# A helical minibinder against a STAS-like domain

Much of this site lies on loops, where hydrophobic side chains sit beside hydroxyl groups, backbone amides and charged residues. A binder has to cover the nonpolar surface while giving its polar neighbours suitable partners. The target is a STAS-like domain-containing protein from an unclassified Flavobacterium, and the binder is an 84-residue helical miniprotein. All structures and binding effects described here are predicted by computation, and none is measured.

Target sequence: MVTKNILLVEFNEILFSRKLAEKVFKEKIETELNDKNITLCFDFSGVLTITHSFADEFFKILFLNIGCDNIKEKTTFKNYSDFNKKVLITAMKNNKNIC

Starting binder sequence: MTDQEIVEEFIVHFDQQMDAADKLKNEGRFDEAFRIVAEQTRAIFRMLRRFKGDPARVHLHNVFLRIAQEIEAEHQRAEAEAAQ

This is the structural model for those sequences.
Amino acid sequence: MVTKNILLVEFNEILFSRKLAEKVFKEKIETELNDKNITLCFDFSGVLTITHSFADEFFKILFLNIGCDNIKEKTTFKNYSDFNKKVLITAMKNNKNIC
Amino acid sequence: MTDQEIVEEFIVHFDQQMDAADKLKNEGRFDEAFRIVAEQTRAIFRMLRRFKGDPARVHLHNVFLRIAQEIEAEHQRAEAEAAQ
Repeated sequence: MVTKNILLVEFNEILFSRKLAEKVFKEKIETELNDKNITLCFDFSGVLTITHSFADEFFKILFLNIGCDNIKEKTTFKNYSDFNKKVLITAMKNNKNIC
Repeated sequence: MTDQEIVEEFIVHFDQQMDAADKLKNEGRFDEAFRIVAEQTRAIFRMLRRFKGDPARVHLHNVFLRIAQEIEAEHQRAEAEAAQ
């Protein structure tokens, strides 16, 4: 089991827009989904803020491609602020109906 | 008002407007979407002017410059889509 760290600040210090969430998925996530030995860690170090549109689309794409049962085994999150945590939790809850 | 509060307030409104523009584009309402994008582009340039020339705010200036670059790249892709 190998954890690959995805440093989100490499995309931008403000994670905004649905298109950016799509870019993160295509560039860093999609190719790793079929490798059962890889766990993805989303690292928010250096990220100033996350918008609702980014977070919503991020989890929508993630749930559609991984499935809700696999999220806890395949992904982890670290280094988010308390404010960004609230945005992430709201987006996750809003998209659980995909499952 | 602190710089952090100014940025956070701007970003909330900006995100709502850009999300609305995306929905209009998905409905084929490109002229309406592009007007919103143009308004937000002008708002970004106001933020750039706000932080310009202040050594303590160079980081914020660079953040908004990067946002402006991302909006321009996305607008060019959206114009190509609208022409199809």

In the starting model, helices 1 and 3 of the binder cover the target's Ile14 and Phe16, and helix 1 also reaches its Arg18, Thr49, Thr51 and Ser53. Each variant is made from and compared with the parent, the best design up to that point. All substitutions are in the binder.

## The faces of helices 1 and 3

The first variant combines D19T and E74K, and the modelled interaction gets much weaker. In the parent, the binder's Asp19 forms a salt bridge with the target's Arg18, and its Glu74 rests against the target's Lys19. Threonine removes one negative charge and lysine reverses the other, either of which could disfavor this basic patch. The variant has no reliable placement on the target.

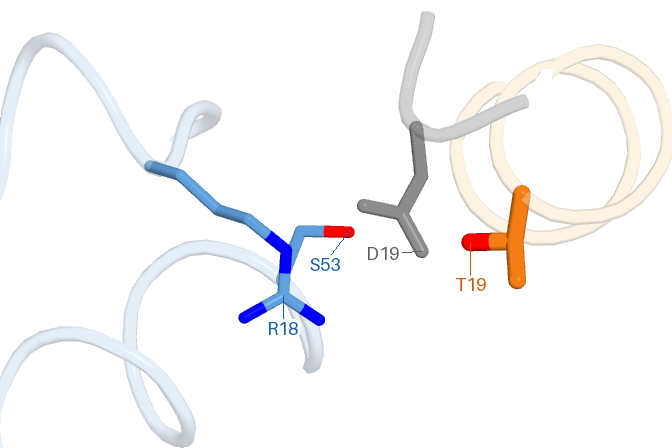
D19T is shown near the target's Arg18 and Ser53, with the old side chain gray, the new one orange and target residues blue. Each close-up shows one of several predicted models, with close polar atoms joined by dashes; the text goes by what most predictions agree on, which may be fewer bonds.

With F14Y and D15E, the modelled interaction also weakens sharply. The parent's Phe14 lies against the target's Phe16, while its Asp15 hydrogen-bonds to the target's Thr51 and Ser53, including the Ser53 backbone. Tyrosine adds a hydroxyl, and glutamate may push the carboxylate past its partners. No dependable pose remains to distinguish these effects.

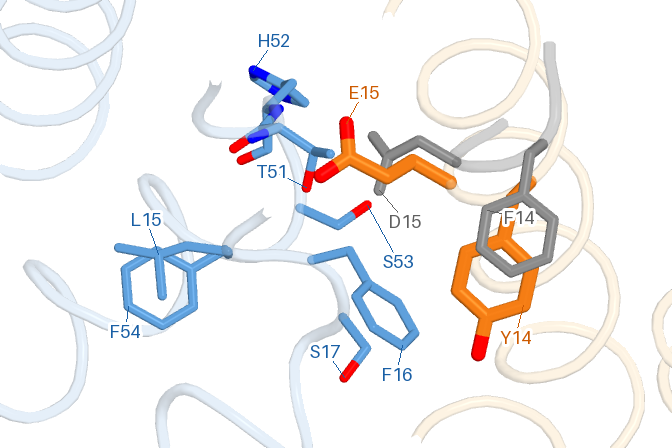
F14Y and D15E are overlaid on the parent's pose near the target's Phe16, Thr51 and Ser53.

H59A with I67T gives a far weaker modelled interaction and an uncertain binding position. The binder's His59 only grazes the target's Glu13 and Leu48, whereas its Ile67 covers the target's Ile14 and Phe16. A smaller, polar threonine on that hydrophobic patch is the more obvious suspect, although the pairing leaves this unproven.

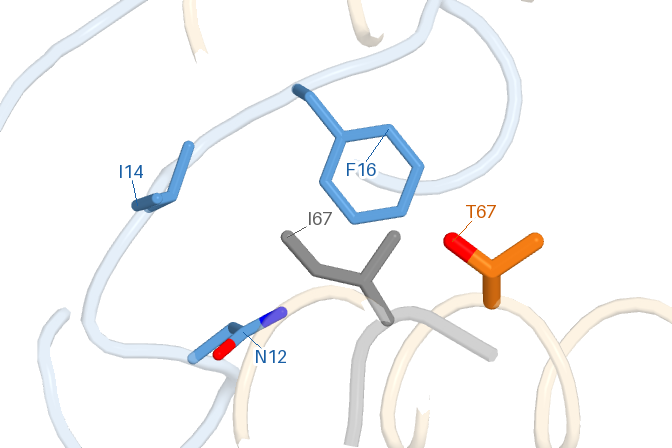
I67T is superimposed on the parent's pose beside the target's Asn12, Ile14 and Phe16.

Pairing D15L with R57M greatly weakens the modelled interaction, and no convincing complex forms. The binder's Arg57 has no persistent target contact to lose. Leucine at position 15 cannot accept the hydrogen bonds that aspartate takes from the target's Thr51 and Ser53, which plausibly accounts for the loss.

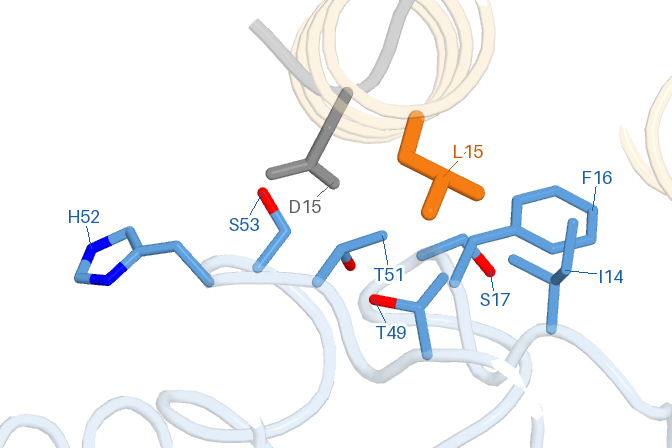
D15L is placed in the parent's pose near the target's Thr51, His52 and Ser53.

E70W alone makes the modelled interaction much weaker. The parent's Glu70 packs against the target's Phe16, so an aromatic replacement might seem suitable, yet the variant has no well-defined pose. The bulky indole may not fit, or the carboxylate may matter in a way that this packing does not reveal.

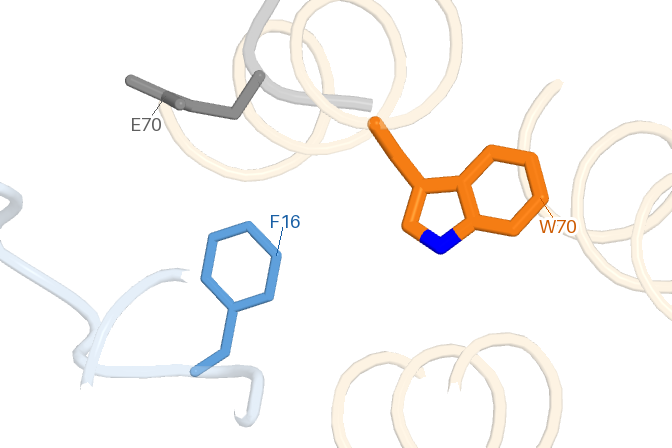
E70W is overlaid on the parent's pose beside the target's Phe16.

Under the single substitution D19Q, the modelled interaction gets weaker, and the binder's placement becomes uncertain. Glutamine can form hydrogen bonds but is longer than aspartate and uncharged. The result suggests that the salt bridge to the target's Arg18 helps hold helix 1 in position.

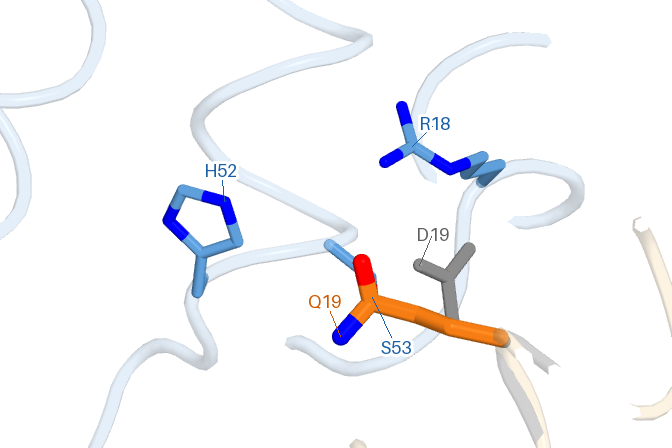
D19Q is set in the parent's pose near the target's Arg18, His52 and Ser53.

## Position 11 and the surrounding polar rim

I11V together with E74V leaves the modelled interaction far weaker, with no settled binding mode. The binder's Ile11 fits against the target's Ile14 and Thr49, and valine is one carbon smaller. Valine at position 74 meanwhile removes an acid beside the target's Lys19. Either change could be responsible.

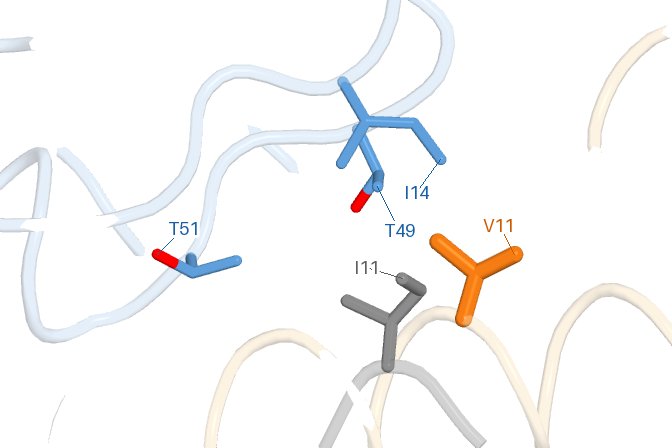
I11V is superimposed on the parent's pose near the target's Ile14, Thr49 and Thr51.

When I11S is made by itself, the modelled interaction weakens greatly, and the complex cannot be placed reliably. Serine is too small and polar to reproduce isoleucine's packing on the target's Ile14 and Thr49. Position 11 therefore appears to need nonpolar bulk.

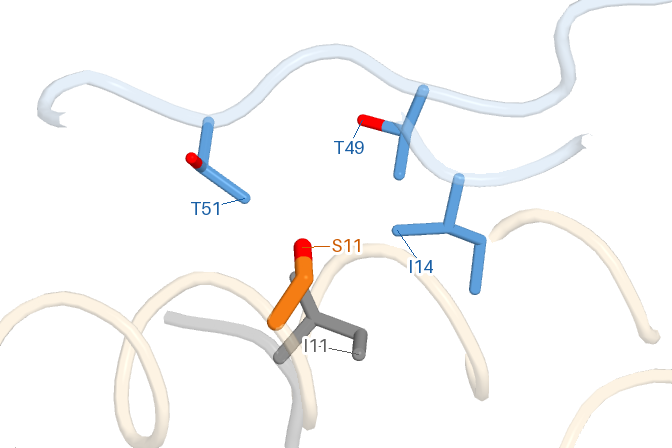
I11S is shown in the parent's pose beside the target's Ile14, Thr49 and Thr51.

The variant carrying D15T and E70L has a much weaker modelled interaction and no credible pose. Threonine can hydrogen-bond, but it probably lacks the charge and reach that suit aspartate to the target's Thr51 and Ser53. Leucine also removes the acid beside the target's Phe16, so the loss cannot be assigned to one position.

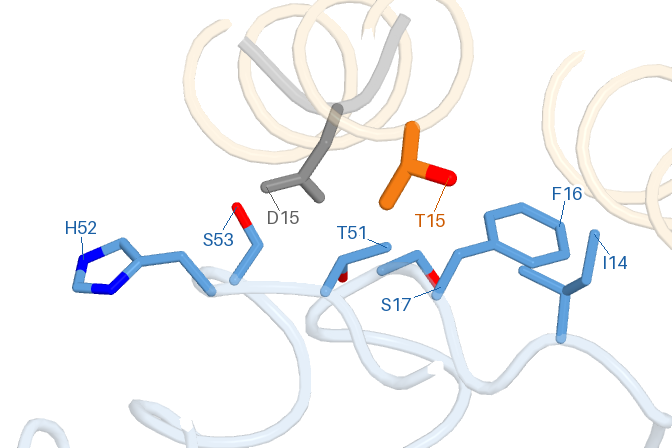
D15T is overlaid on the parent's pose near the target's Thr51, His52 and Ser53.

A large weakening of the modelled interaction follows D19E and R66E, leaving the binding geometry unresolved. Glutamate keeps the charge opposite the target's Arg18 but changes its reach. The binder's Arg66 only brushes the target's Asn12, though reversing its charge could cause repulsion from the neighbouring target residue Glu13.

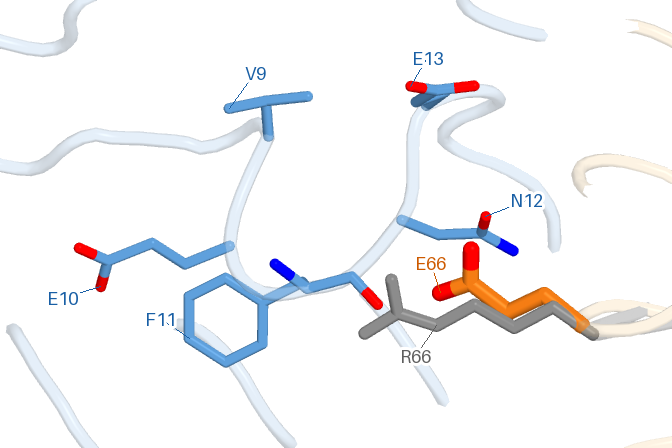
R66E is placed in the parent's pose near the target's Glu10, Asn12 and Glu13.

Combining I11S with R66E likewise yields a much weaker modelled interaction without a trustworthy pose. I11S causes a large loss by itself, presumably by removing packing on the target's Ile14 and Thr49. This variant thus says little about position 66, except that glutamate there does not rescue the design.

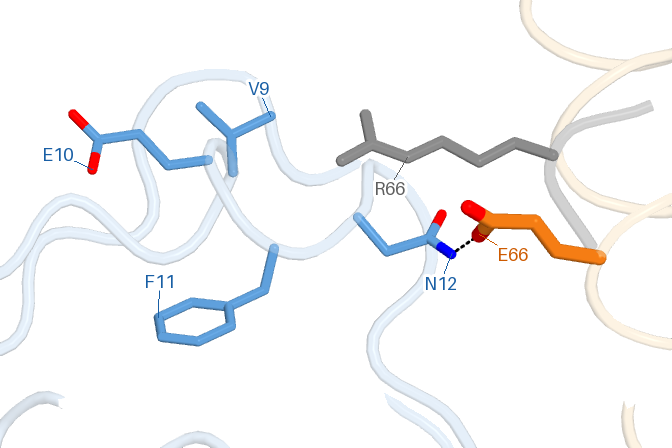
R66E is shown near the target's Val9, Glu10, Phe11 and Asn12.

## Around the target's Phe16

With F14W and K25R, the modelled interaction gets stronger. The binder's Trp14 packs on the target's Phe16, as phenylalanine did, and the binder shifts on the target. Neither lysine nor arginine at position 25 makes a lasting target contact. The broader aromatic surface is a plausible cause, but it is not tested separately. Both substitutions pass into the new parent.

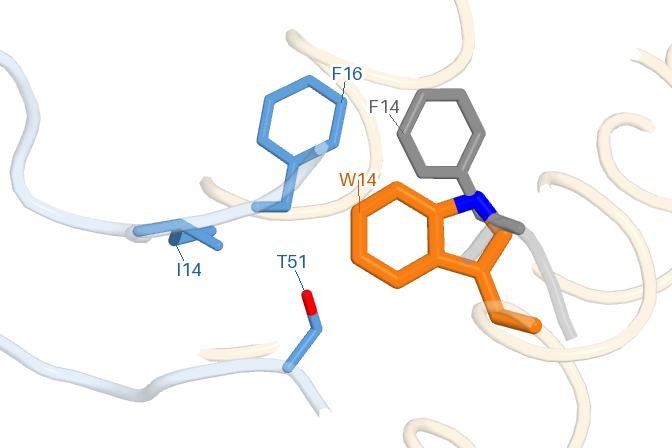
F14W is shown beside the target's Ile14, Phe16 and Thr51.

I11S and W14Q on this parent make the modelled interaction far weaker. The binder's Ile11 now packs on the target's Thr49, and its Trp14 on the target's Phe16. Both give way to smaller polar residues, and the pose becomes unreliable. Because I11S was already damaging in the starting design, glutamine's own effect is unclear.

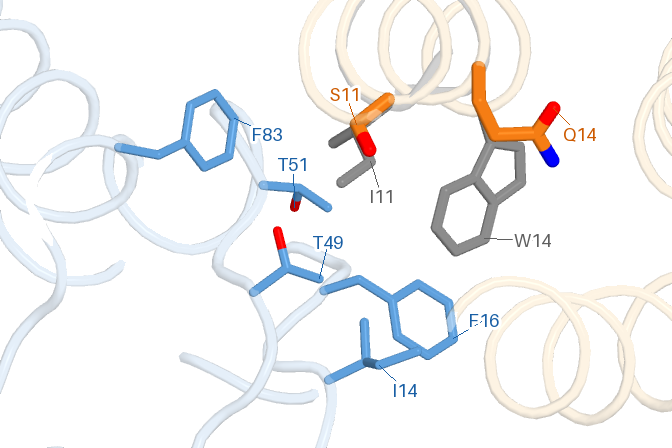
I11S and W14Q are overlaid on the parent's pose near the target's Ile14, Phe16, Thr49 and Phe83.

After E70D, the modelled interaction is much weaker, with no clear bound position. In this parent, Glu70 hydrogen-bonds to the target's Asn12 and packs on its Phe16. Aspartate keeps the charge but may be too short to do both. Together with E70W, this suggests a position sensitive to side-chain size and shape.

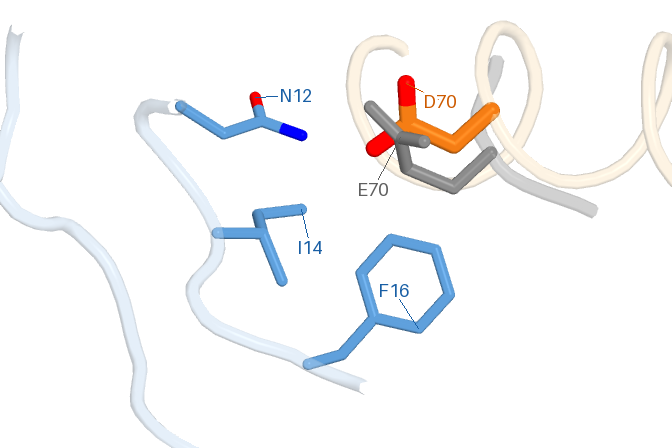
E70D is superimposed on the parent's pose beside the target's Asn12, Ile14 and Phe16.

D19N plus E70K weakens the modelled interaction severely, and the binder has no definite placement. Asparagine keeps aspartate's shape but cannot form a salt bridge with the target's Arg18. Lysine replaces the carboxylate that hydrogen-bonds to the target's Asn12 with a positive group. Both changes could contribute.

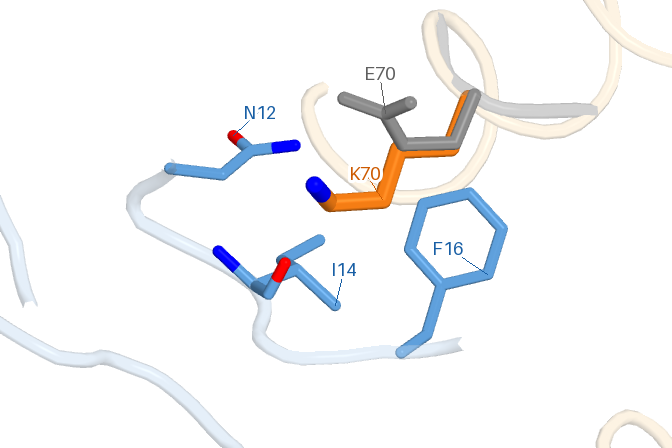
E70K is set in the parent's pose near the target's Asn12, Ile14 and Phe16.

## The helical scaffold and the interface edges

N26D and A43S together strengthen the modelled interaction. Neither position, in helix 1 and helix 2 respectively, touches the target consistently before or after substitution. Elsewhere, the binder's Arg66 gains packing on the target's Ile14. The effect is presumably indirect, and the contacts do not show which substitution produces it. Both are carried forward.

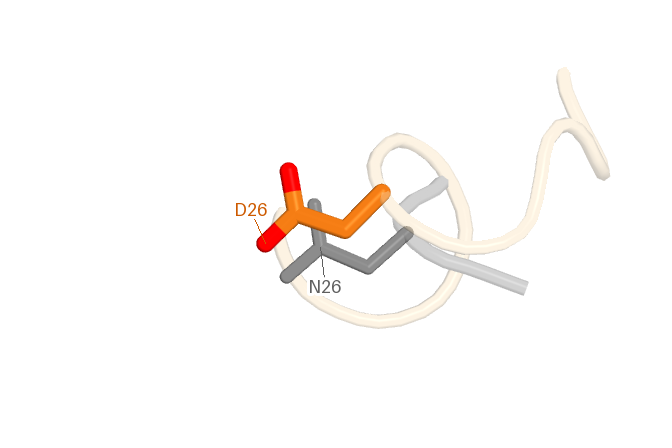
N26D is shown with no target residue close enough to draw.

With H61F, the modelled interaction gets much stronger, although neither histidine nor phenylalanine at this helix 3 position has a steady target contact. The pose shifts, so that the binder's His59 hydrogen-bonds to the target's Glu13 and packs on its Leu48, while the binder's Leu60 reaches the target's Ile14. In exchange, the binder's Trp14 and Arg66 leave the target's Ile14, and Arg66 loses a hydrogen bond to the target's Asn12. Phenylalanine may alter packing within the binder and so reseat helix 3. This variant becomes the parent.

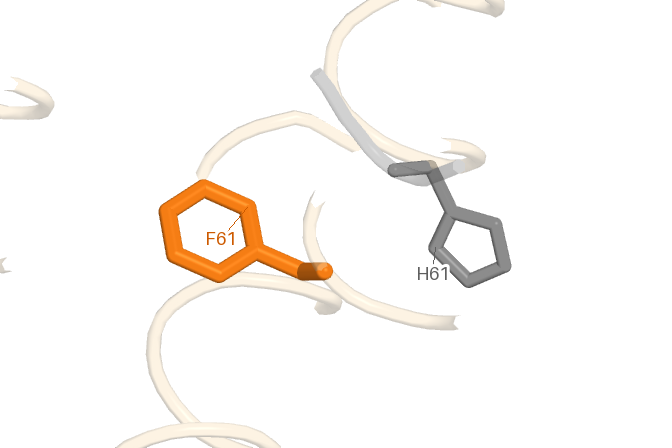
H61F is shown with the previous binder laid onto the new pose and no target residue close enough to draw.

Adding I11M and H59N makes the modelled interaction weaker. Met11 still packs on the target's Thr49 and Phe83, as isoleucine does in the parent. Asn59 loses histidine's hydrogen bond to the target's Glu13 and only skims its Leu48. The binder's Leu60 also loses contact with the target's Ile14, and its Phe64 with the target's Thr49. These losses in helix 3 point toward H59N, though methionine may contribute.

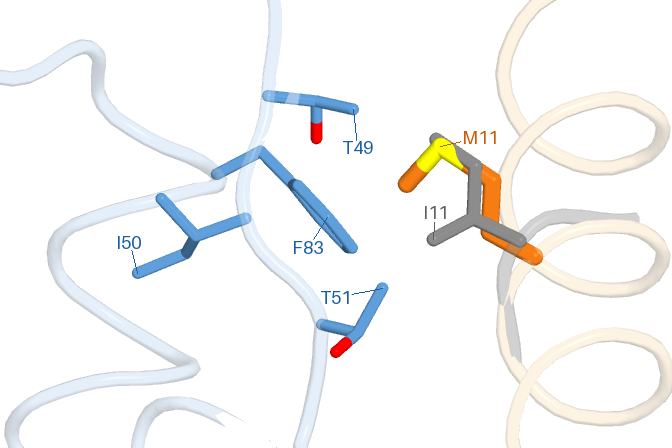
I11M is shown beside the target's Thr49, Ile50, Thr51 and Phe83.

## The resulting interface

The best design overall carries F14W, K25R, N26D, A43S and H61F. Its modelled interaction is much stronger than that of the starting design, and its interface is predicted with confidence.

Final binder sequence: MTDQEIVEEFIVHWDQQMDAADKLRDEGRFDEAFRIVAEQTRSIFRMLRRFKGDPARVHLFNVFLRIAQEIEAEHQRAEAEAAQ

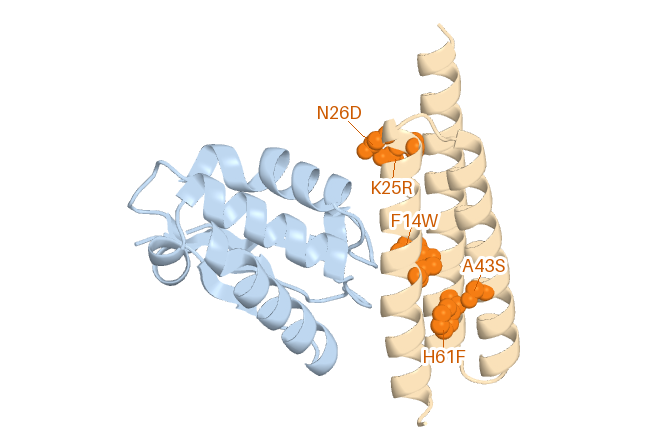
The final complex is shown with the target pale blue, the binder pale orange and side chains that differ from the start as orange spheres.

The predictions favor broad hydrophobic coverage of the target's loops. On helix 1, this means a bulky aliphatic residue such as Ile11 against the target's Thr49 and Phe83, and a large aromatic such as Trp14 against its Phe16 and Thr51. On helix 3, Leu60, Val63, Phe64, Ile67 and Ile71 together cover the target's Ile14, Phe16, Leu48 and Thr49. Behind them, phenylalanine is favored over histidine at binder position 61.

The polar rim appears to need matched length and charge. The binder's Asp15 hydrogen-bonds to the target's Thr51 and Ser53 and to the backbone of its His52 and Ser53. The binder's Asp19 and Glu8 pair with the target's Arg18 and Lys86, respectively, while its His59 and Arg66 engage the target's Glu13. The binder's Arg25 sits near the target's Lys19, a like-charge pairing whose cost is untested.

The predictions disfavor small polar residues at the binder's hydrophobic contacts and the loss of its acid at position 19. Every variant that replaces Asp15 also fares worse, although each carries a second change. Glu70 tolerates neither tryptophan nor aspartate in the parents tested, but it is not among the final contacts, so its role may depend on the pose.